The surface this binder covers is strongly basic, with a greasy seam running through it. It belongs to a DUF5667 domain-containing protein from Candidatus Shapirobacteria and is built mostly from helices. One stretch supplies R82, L89, K92, I93, R96 and K99, and another, near the end of the chain, supplies K156, R159, A163, L166, R167, I170, K171 and R173. Arginines and lysines therefore surround a few small and oily side chains.

Target sequence: MKKSNIFVFSLFLLVTLFSPIPSQAILGNFLNFRSELKNEKINTKIETKSEVKLERRNQKLETKRTRAQAILKRLRQGIISRYKNTLKLKAKIEARLAKGNNTQAKAKFATFSDVKYKTDLAAFDAKTSLILTSDTPLKLTPELKVLAKSLQSDIKTMRQVLADTLRLIIKAR

The binder is a 73-residue minibinder with three helices, the first two of which make nearly all the contact. In helix 2, L41, L42 and I45 sat on the oily seam, while E34, E37, D38, E49 and D52 paired with basic target residues. In helix 1, L20 packed against I170, and R23 lay close to R173, a like charge. Everything here is computed: the structures are models, and whether each change helped or hurt binding was predicted, never checked at the bench.

Starting binder sequence: SESEKAKKIIKHYKRIFKKLKKRLKKADPKERKEIIEDIFLLFLIAKGEFWDVTSDPDLRRRFQKYFMEFLGL

The first design tried I16L/I45V, and binding to the target rose, per the model. It became the best design so far. In helix 2, I45 had packed on L89, A163 and L166; the slightly smaller V45 kept L89 and A163 but let go of L166. L16, in helix 1, had no steady target contact before or after. The binder shifted a little, I35 came to rest on R173, and D38 lost its packing on I170. The smaller side chain may simply have fitted better, but the two mutations were not separated.

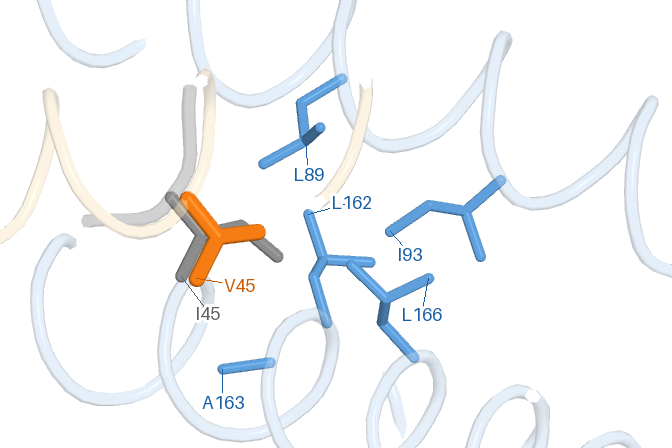
Close-up of I45V near target residues L89, I93, L162, A163 and L166, with the old side chain gray, the new one orange and the target blue. Each close-up shows one of several predicted models, with close polar atoms joined by dashes; the text counts only contacts that most of the models share.

Given L41F/L42Y, the binder was predicted to bind the target far worse, so the best design stayed as it was. These neighbors in helix 2 sit at the heart of the contact: L41 packed on K92, R96 and L166, and L42 on L166 and I170. With both replaced by aromatics, the model could not settle on a placement for the binder, so there are no new contacts to read. Two bulky rings were probably too much for a space that had held two leucines.

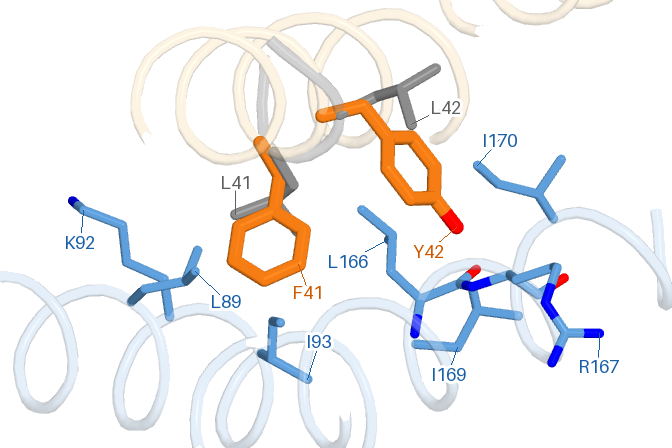
Close-up of L41F and L42Y, laid onto the earlier design's pose, near target residues L89, K92, I93, L166, R167, I169 and I170.

With E34D/F40W in the sequence, affinity was predicted to be about the same, and the mutations were not kept. Both positions are in helix 2. E34 had formed a salt bridge with R173, which the shorter D34 did not hold; F40 had packed on K92, and W40 found no steady partner. R23, I35 and L44 also lost contacts with the target. On paper that looks like a weaker interface, and the contacts do not explain why the prediction held level.

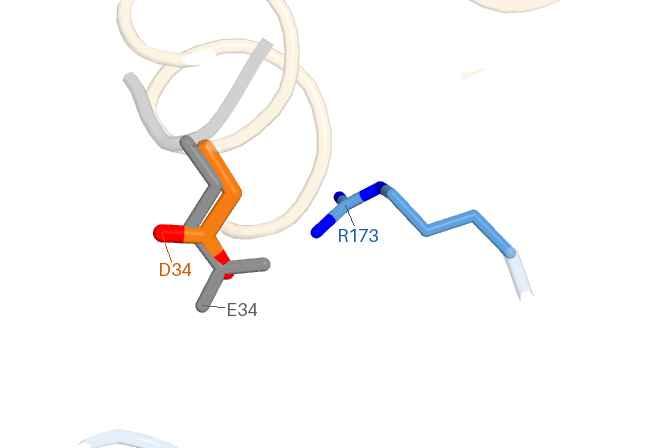
Close-up of E34D near target residue R173.

Next came E31D/E34S/D38L/L44F, four mutations along helix 2, and predicted binding dropped. The best design was unchanged. E31 and E34 had both paired with R173, and neither replacement did, though S34 hydrogen-bonded to R96. D38 had bridged R96 and R173, whereas L38 only packed on R96. F44 left L89 and K92 for F18 as the binder shifted, and E37 lost its salt bridge with K99. Losing negative charge against so basic a surface likely hurt, though no single mutation can be blamed.

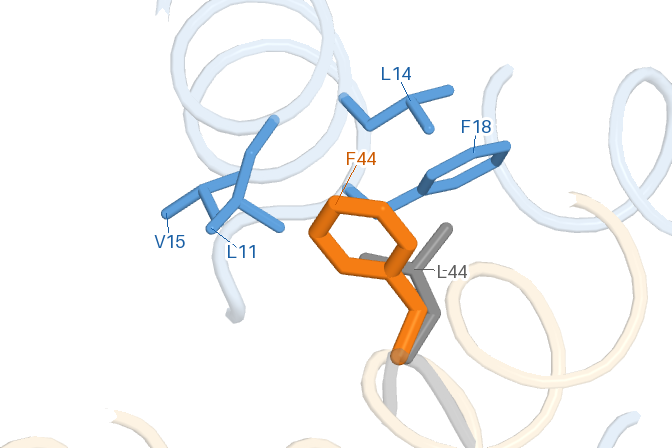
Close-up of L44F, with the old binder laid onto the new pose, near target residues L11, L14, V15 and F18.

If the binder was given E34S/E37Q/L41E/L42I, it would likely bind the target far worse, according to the model. Nothing was carried forward. This set, again in helix 2, removed the acids that had paired with R173 and K99, put a charge where L41 had packed on K92, R96 and L166, and reshaped the side chain that had covered L166 and I170. No trustworthy placement came out, so the new contacts are unknown. A charged E41 beside the oily L166 is a likely problem, but it was not tested alone.

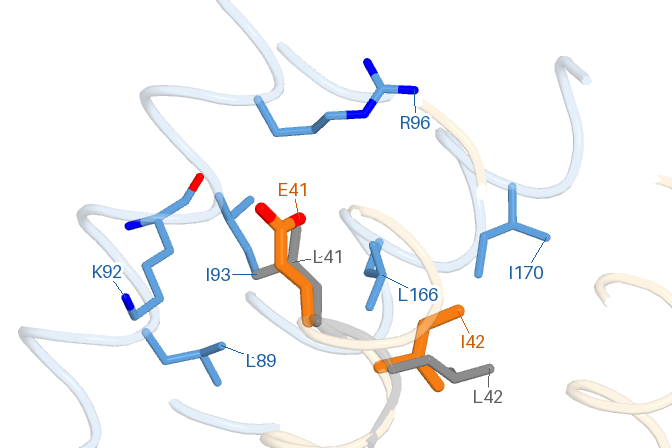
Close-up of L41E and L42I, laid onto the earlier design's pose, near target residues L89, K92, I93, R96, L166 and I170.

Once L20Y/R23K/E34R/V45L was in the sequence, affinity was predicted to be far lower, and the best design stood. In helix 1, Y20 held I170 only weakly where L20 had packed well, and K23 lost the hydrogen bonds R23 had made to the backbone of I170 and R173. In helix 2, L45 still packed on L89 and A163, but R34 now faced R173 where E34 had paired with it. Swapping attraction for repulsion there probably did harm. The salt bridges from E31 and E37 disappeared as well.

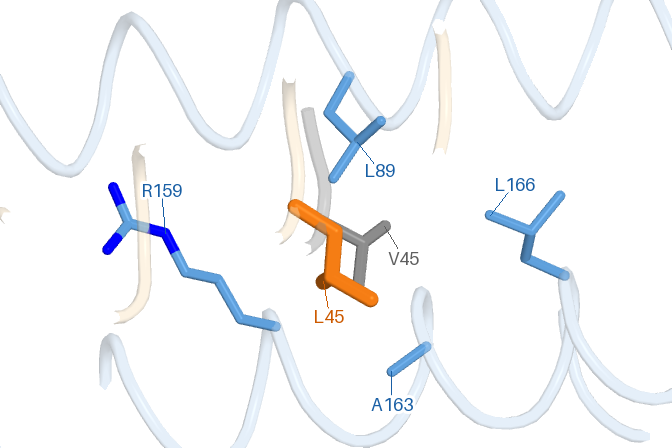
Close-up of V45L near target residues L89, R159, A163 and L166.

The design with L20W/E49L was expected to bind about as well as before, and it was not adopted. W20, in helix 1, kept the packing on I170. L49, in helix 2, packed on K156, R159 and Q160, where E49 had lacked a steady contact in the best design so far. The binder shifted, and the trade was mixed: E34 gained a salt bridge with R96, while E31 and E37 lost theirs with R173 and K99. The gains and losses may roughly have cancelled.

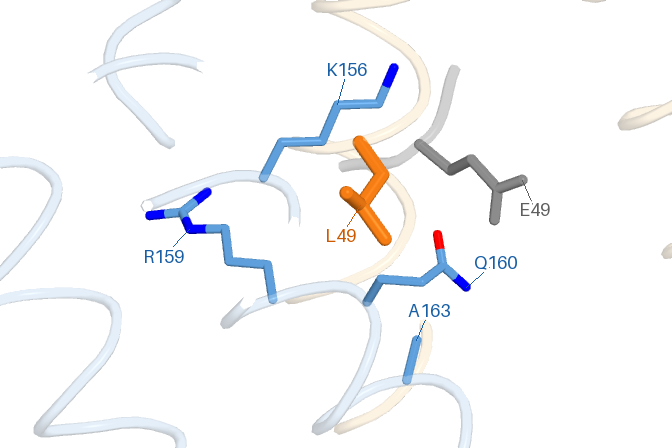
Close-up of E49L, with the old binder laid onto the new pose, near target residues K156, R159, Q160 and A163.

Given E34I/L44E, both in helix 2, the binder was predicted to bind the target better, and this became the new best design so far. I34 gave up the salt bridge with R173 and only grazed R96. L44 had packed on L89 and K92; E44 kept L89 and added a salt bridge with K92. That matched pair of charges is the likeliest source of the gain, though the mutations arrived together. The binder shifted, and I35 moved off R173.

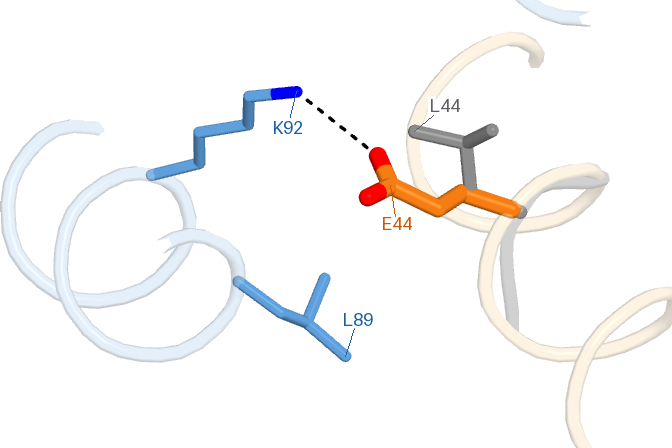
Close-up of L44E, with the old binder laid onto the new pose, near target residues L89 and K92.

With E2R/L20Y/E37Q/F67M in place, affinity was predicted to be lower, so the best design was kept. Y20 still packed on I170, and positions 2 and 67, in helices 1 and 3, had no steady target contact before or after. In helix 2, E37 had paired with K99; the uncharged Q37 could not, and only brushed against it. That loss may account for part of the drop. R23 also lost its hydrogen bonds to the backbone of I170 and R173 as the binder moved.

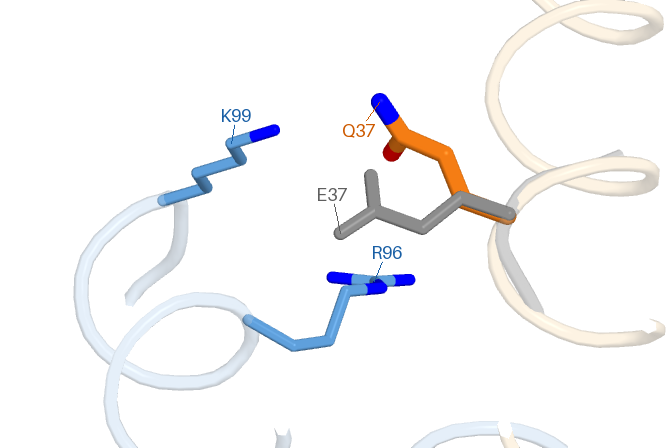
Close-up of E37Q near target residues R96 and K99.

Next was I36V/D38K/E44L/F67L, and predicted binding fell sharply. The best design did not change. In helix 2, I36 had packed on F7 and V8 of the target, D38 had bridged R96 and R173, and E44 had paired with K92 while packing on L89. F67, in helix 3, had touched nothing steadily. The model gave no reliable placement for the variant. A lysine at 38, among target arginines, would be expected to repel them, but its share of the damage cannot be isolated.

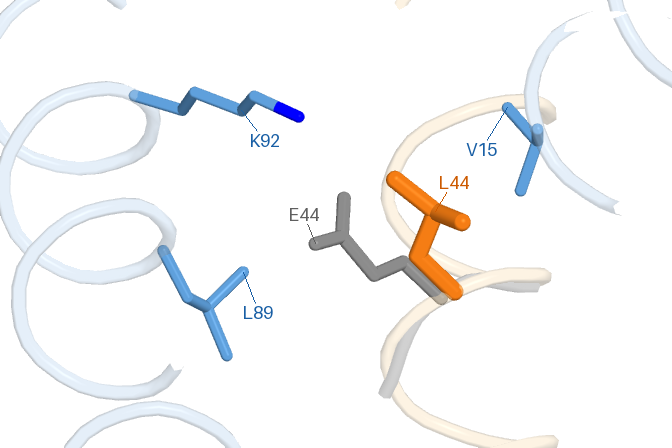
Close-up of E44L, laid onto the earlier design's pose, near target residues V15, L89 and K92.

If the binder was given L20M/I36V/E44V/L73V, it would likely bind the target worse, per the model, and the mutations were dropped. M20 still packed on I170. V36 lost F7 and V8, and V73, in the C-terminal loop, lost the packing L73 had made on N5. V44 made only slight contact with L89 and R159, where E44 had packed on L89 and paired with K92. An uncharged side chain cannot replace that salt bridge, which may be part of the reason.

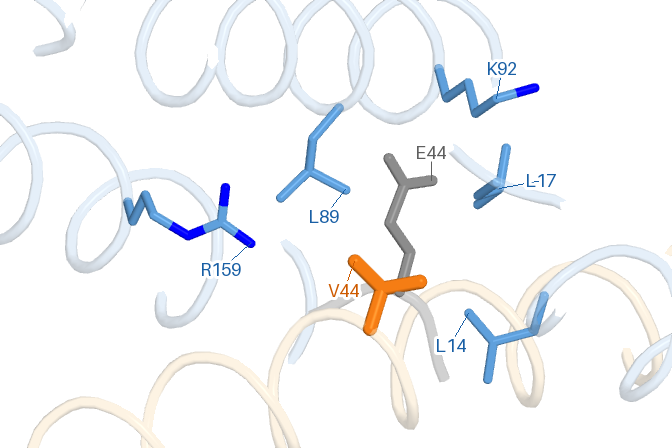
Close-up of E44V near target residues L14, L17, L89, K92 and R159.

Once K19I/R23A/W51E/R60Y was in the sequence, affinity was predicted to be higher, and it became the best design so far. In helix 1, I19 packed on I170 and K171, which K19 had scarcely reached. A23 gave up the hydrogen bonds and packing R23 had made, but also removed a positive charge next to R173, which may have eased repulsion. E51, in helix 2, had no steady contact, and Y60, in helix 3, lost the packing R60 had made on P22. With the shift, L16 reached I170 and K171, and I35 returned to R173. No mutation was tested alone.

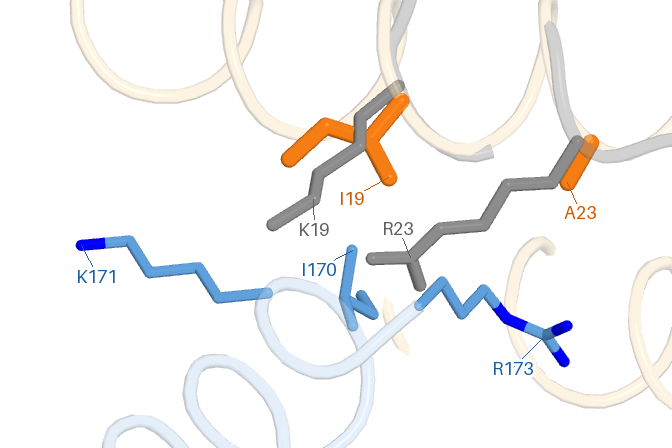
Close-up of R23A and K19I, with the old binder laid onto the new pose, near target residues I170, K171 and R173.

The design with R15E/G48A was predicted to bind no differently, and the best design stayed in place. R15, in helix 1, had sat near K171, a like charge; E15 merely skimmed it and formed no salt bridge. In helix 2, A48 packed on R159 where G48 had hardly reached it, and E51 picked up a salt bridge with the same arginine. These look like small improvements, yet the prediction did not move, and the contacts do not say why.

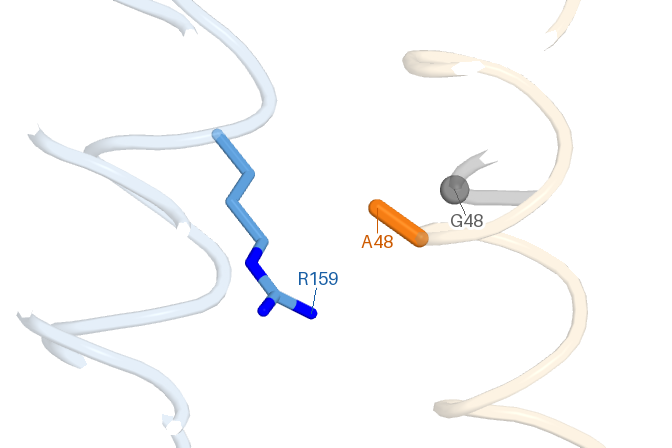
Close-up of G48A near target residue R159.

Given L42Y/V45D/D52Q/S55W, the binder was expected to bind far worse, and none of it was kept. L42 had packed on L166 and I170, V45 on L89 and A163, and D52, further along helix 2, had formed a salt bridge with R82. S55, in the following loop, had no steady contact. The variant could not be placed with any confidence. A charged D45 against L89 and A163 was probably costly, but the other mutations may have contributed.

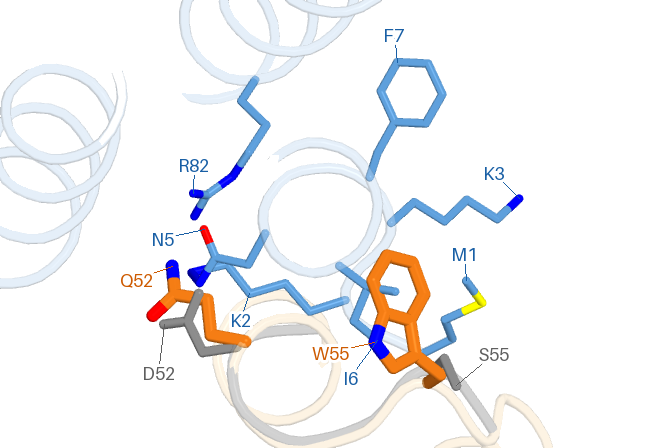
Close-up of D52Q and S55W, laid onto the earlier design's pose, near target residues M1, K2, K3, N5, I6, F7 and R82.

With I34Q/F50Y/E51D/D56N, predicted affinity was essentially unchanged, so the best design was retained. In helix 2, I34 had only grazed R96 and R173, while Q34 packed on R96 and hydrogen-bonded to K99. Positions 50 and 51, also in helix 2, and 56, in the loop after it, had no steady target contact before or after. The new polar contacts may be too exposed to water to add much.

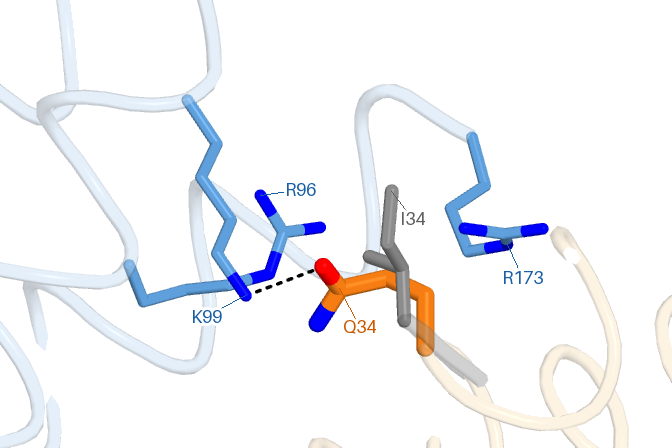
Close-up of I34Q near target residues R96, K99 and R173.

Then came R15E/K21R, both in helix 1, and predicted binding held steady, so neither mutation was carried forward. E15 moved away from the like charge of K171 but made no steady contact of its own. K21 had none to begin with, and R21 found none. With so little touching the target at either position, a flat result is unsurprising.

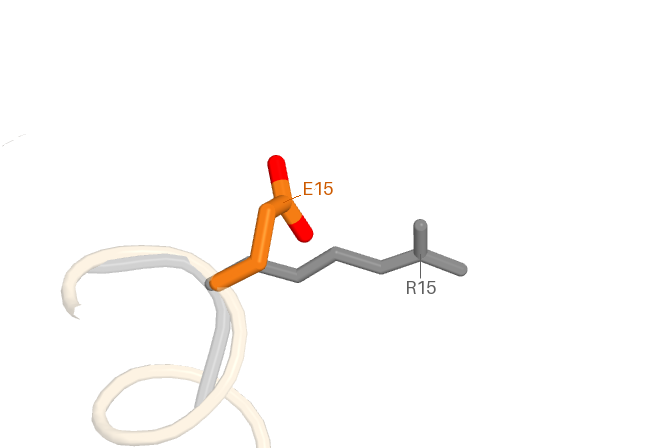
Close-up of R15E, where no target residue is close enough to be drawn.

The best design overall was therefore the one that took up K19I/R23A/W51E/R60Y on top of I16L/I45V and E34I/L44E. It was predicted to bind far better than the starting binder.

Final binder sequence: SESEKAKKIIKHYKRLFKILKKALKKADPKERKIIIEDIFLLFEVAKGEFEDVTSDPDLYRRFQKYFMEFLGL

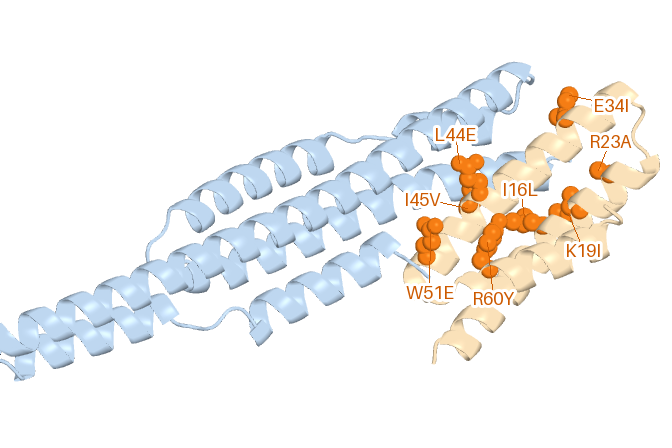
The whole final complex, with the target pale blue, the binder pale orange, and the side chains that differ from the start shown as orange spheres.

What the predictions favor is an oily core ringed by well-placed acids. L41 and L42 carry the core, over K92, I93, R96, L166 and I170, and every design that replaced either one was predicted to be far worse, always alongside other mutations. Leucine is the safe choice at both; aromatics at the pair and a charge at 41 are best avoided. Position 45 seems to want a compact, greasy side chain: valine came in with a gain, while leucine and aspartate each appeared in much weaker sets. In helix 1, I19 and L20 cover I170. Tryptophan at 20 was tolerated, while tyrosine and methionine came only in weaker combinations.

Around that core, acids answer the basic residues: E31 and D38 for R173, D38 also for R96, E37 for K99, E44 for K92 and D52 for R82. Designs that neutralized or reversed 37, 38 or 52 all fared worse, though never through one mutation alone. At 44, glutamate came in with a gain, and going back to leucine or on to valine came with losses. An acid is not needed everywhere, however. Position 34 accepted isoleucine or glutamine, and the arginine tried there came in a much weaker set. Nor did putting an acid at 15 help, since it never formed a salt bridge. The predictions favor spending negative charge where it meets a lysine or arginine, keeping the center greasy, and not adding positive charge beside R96 and R173.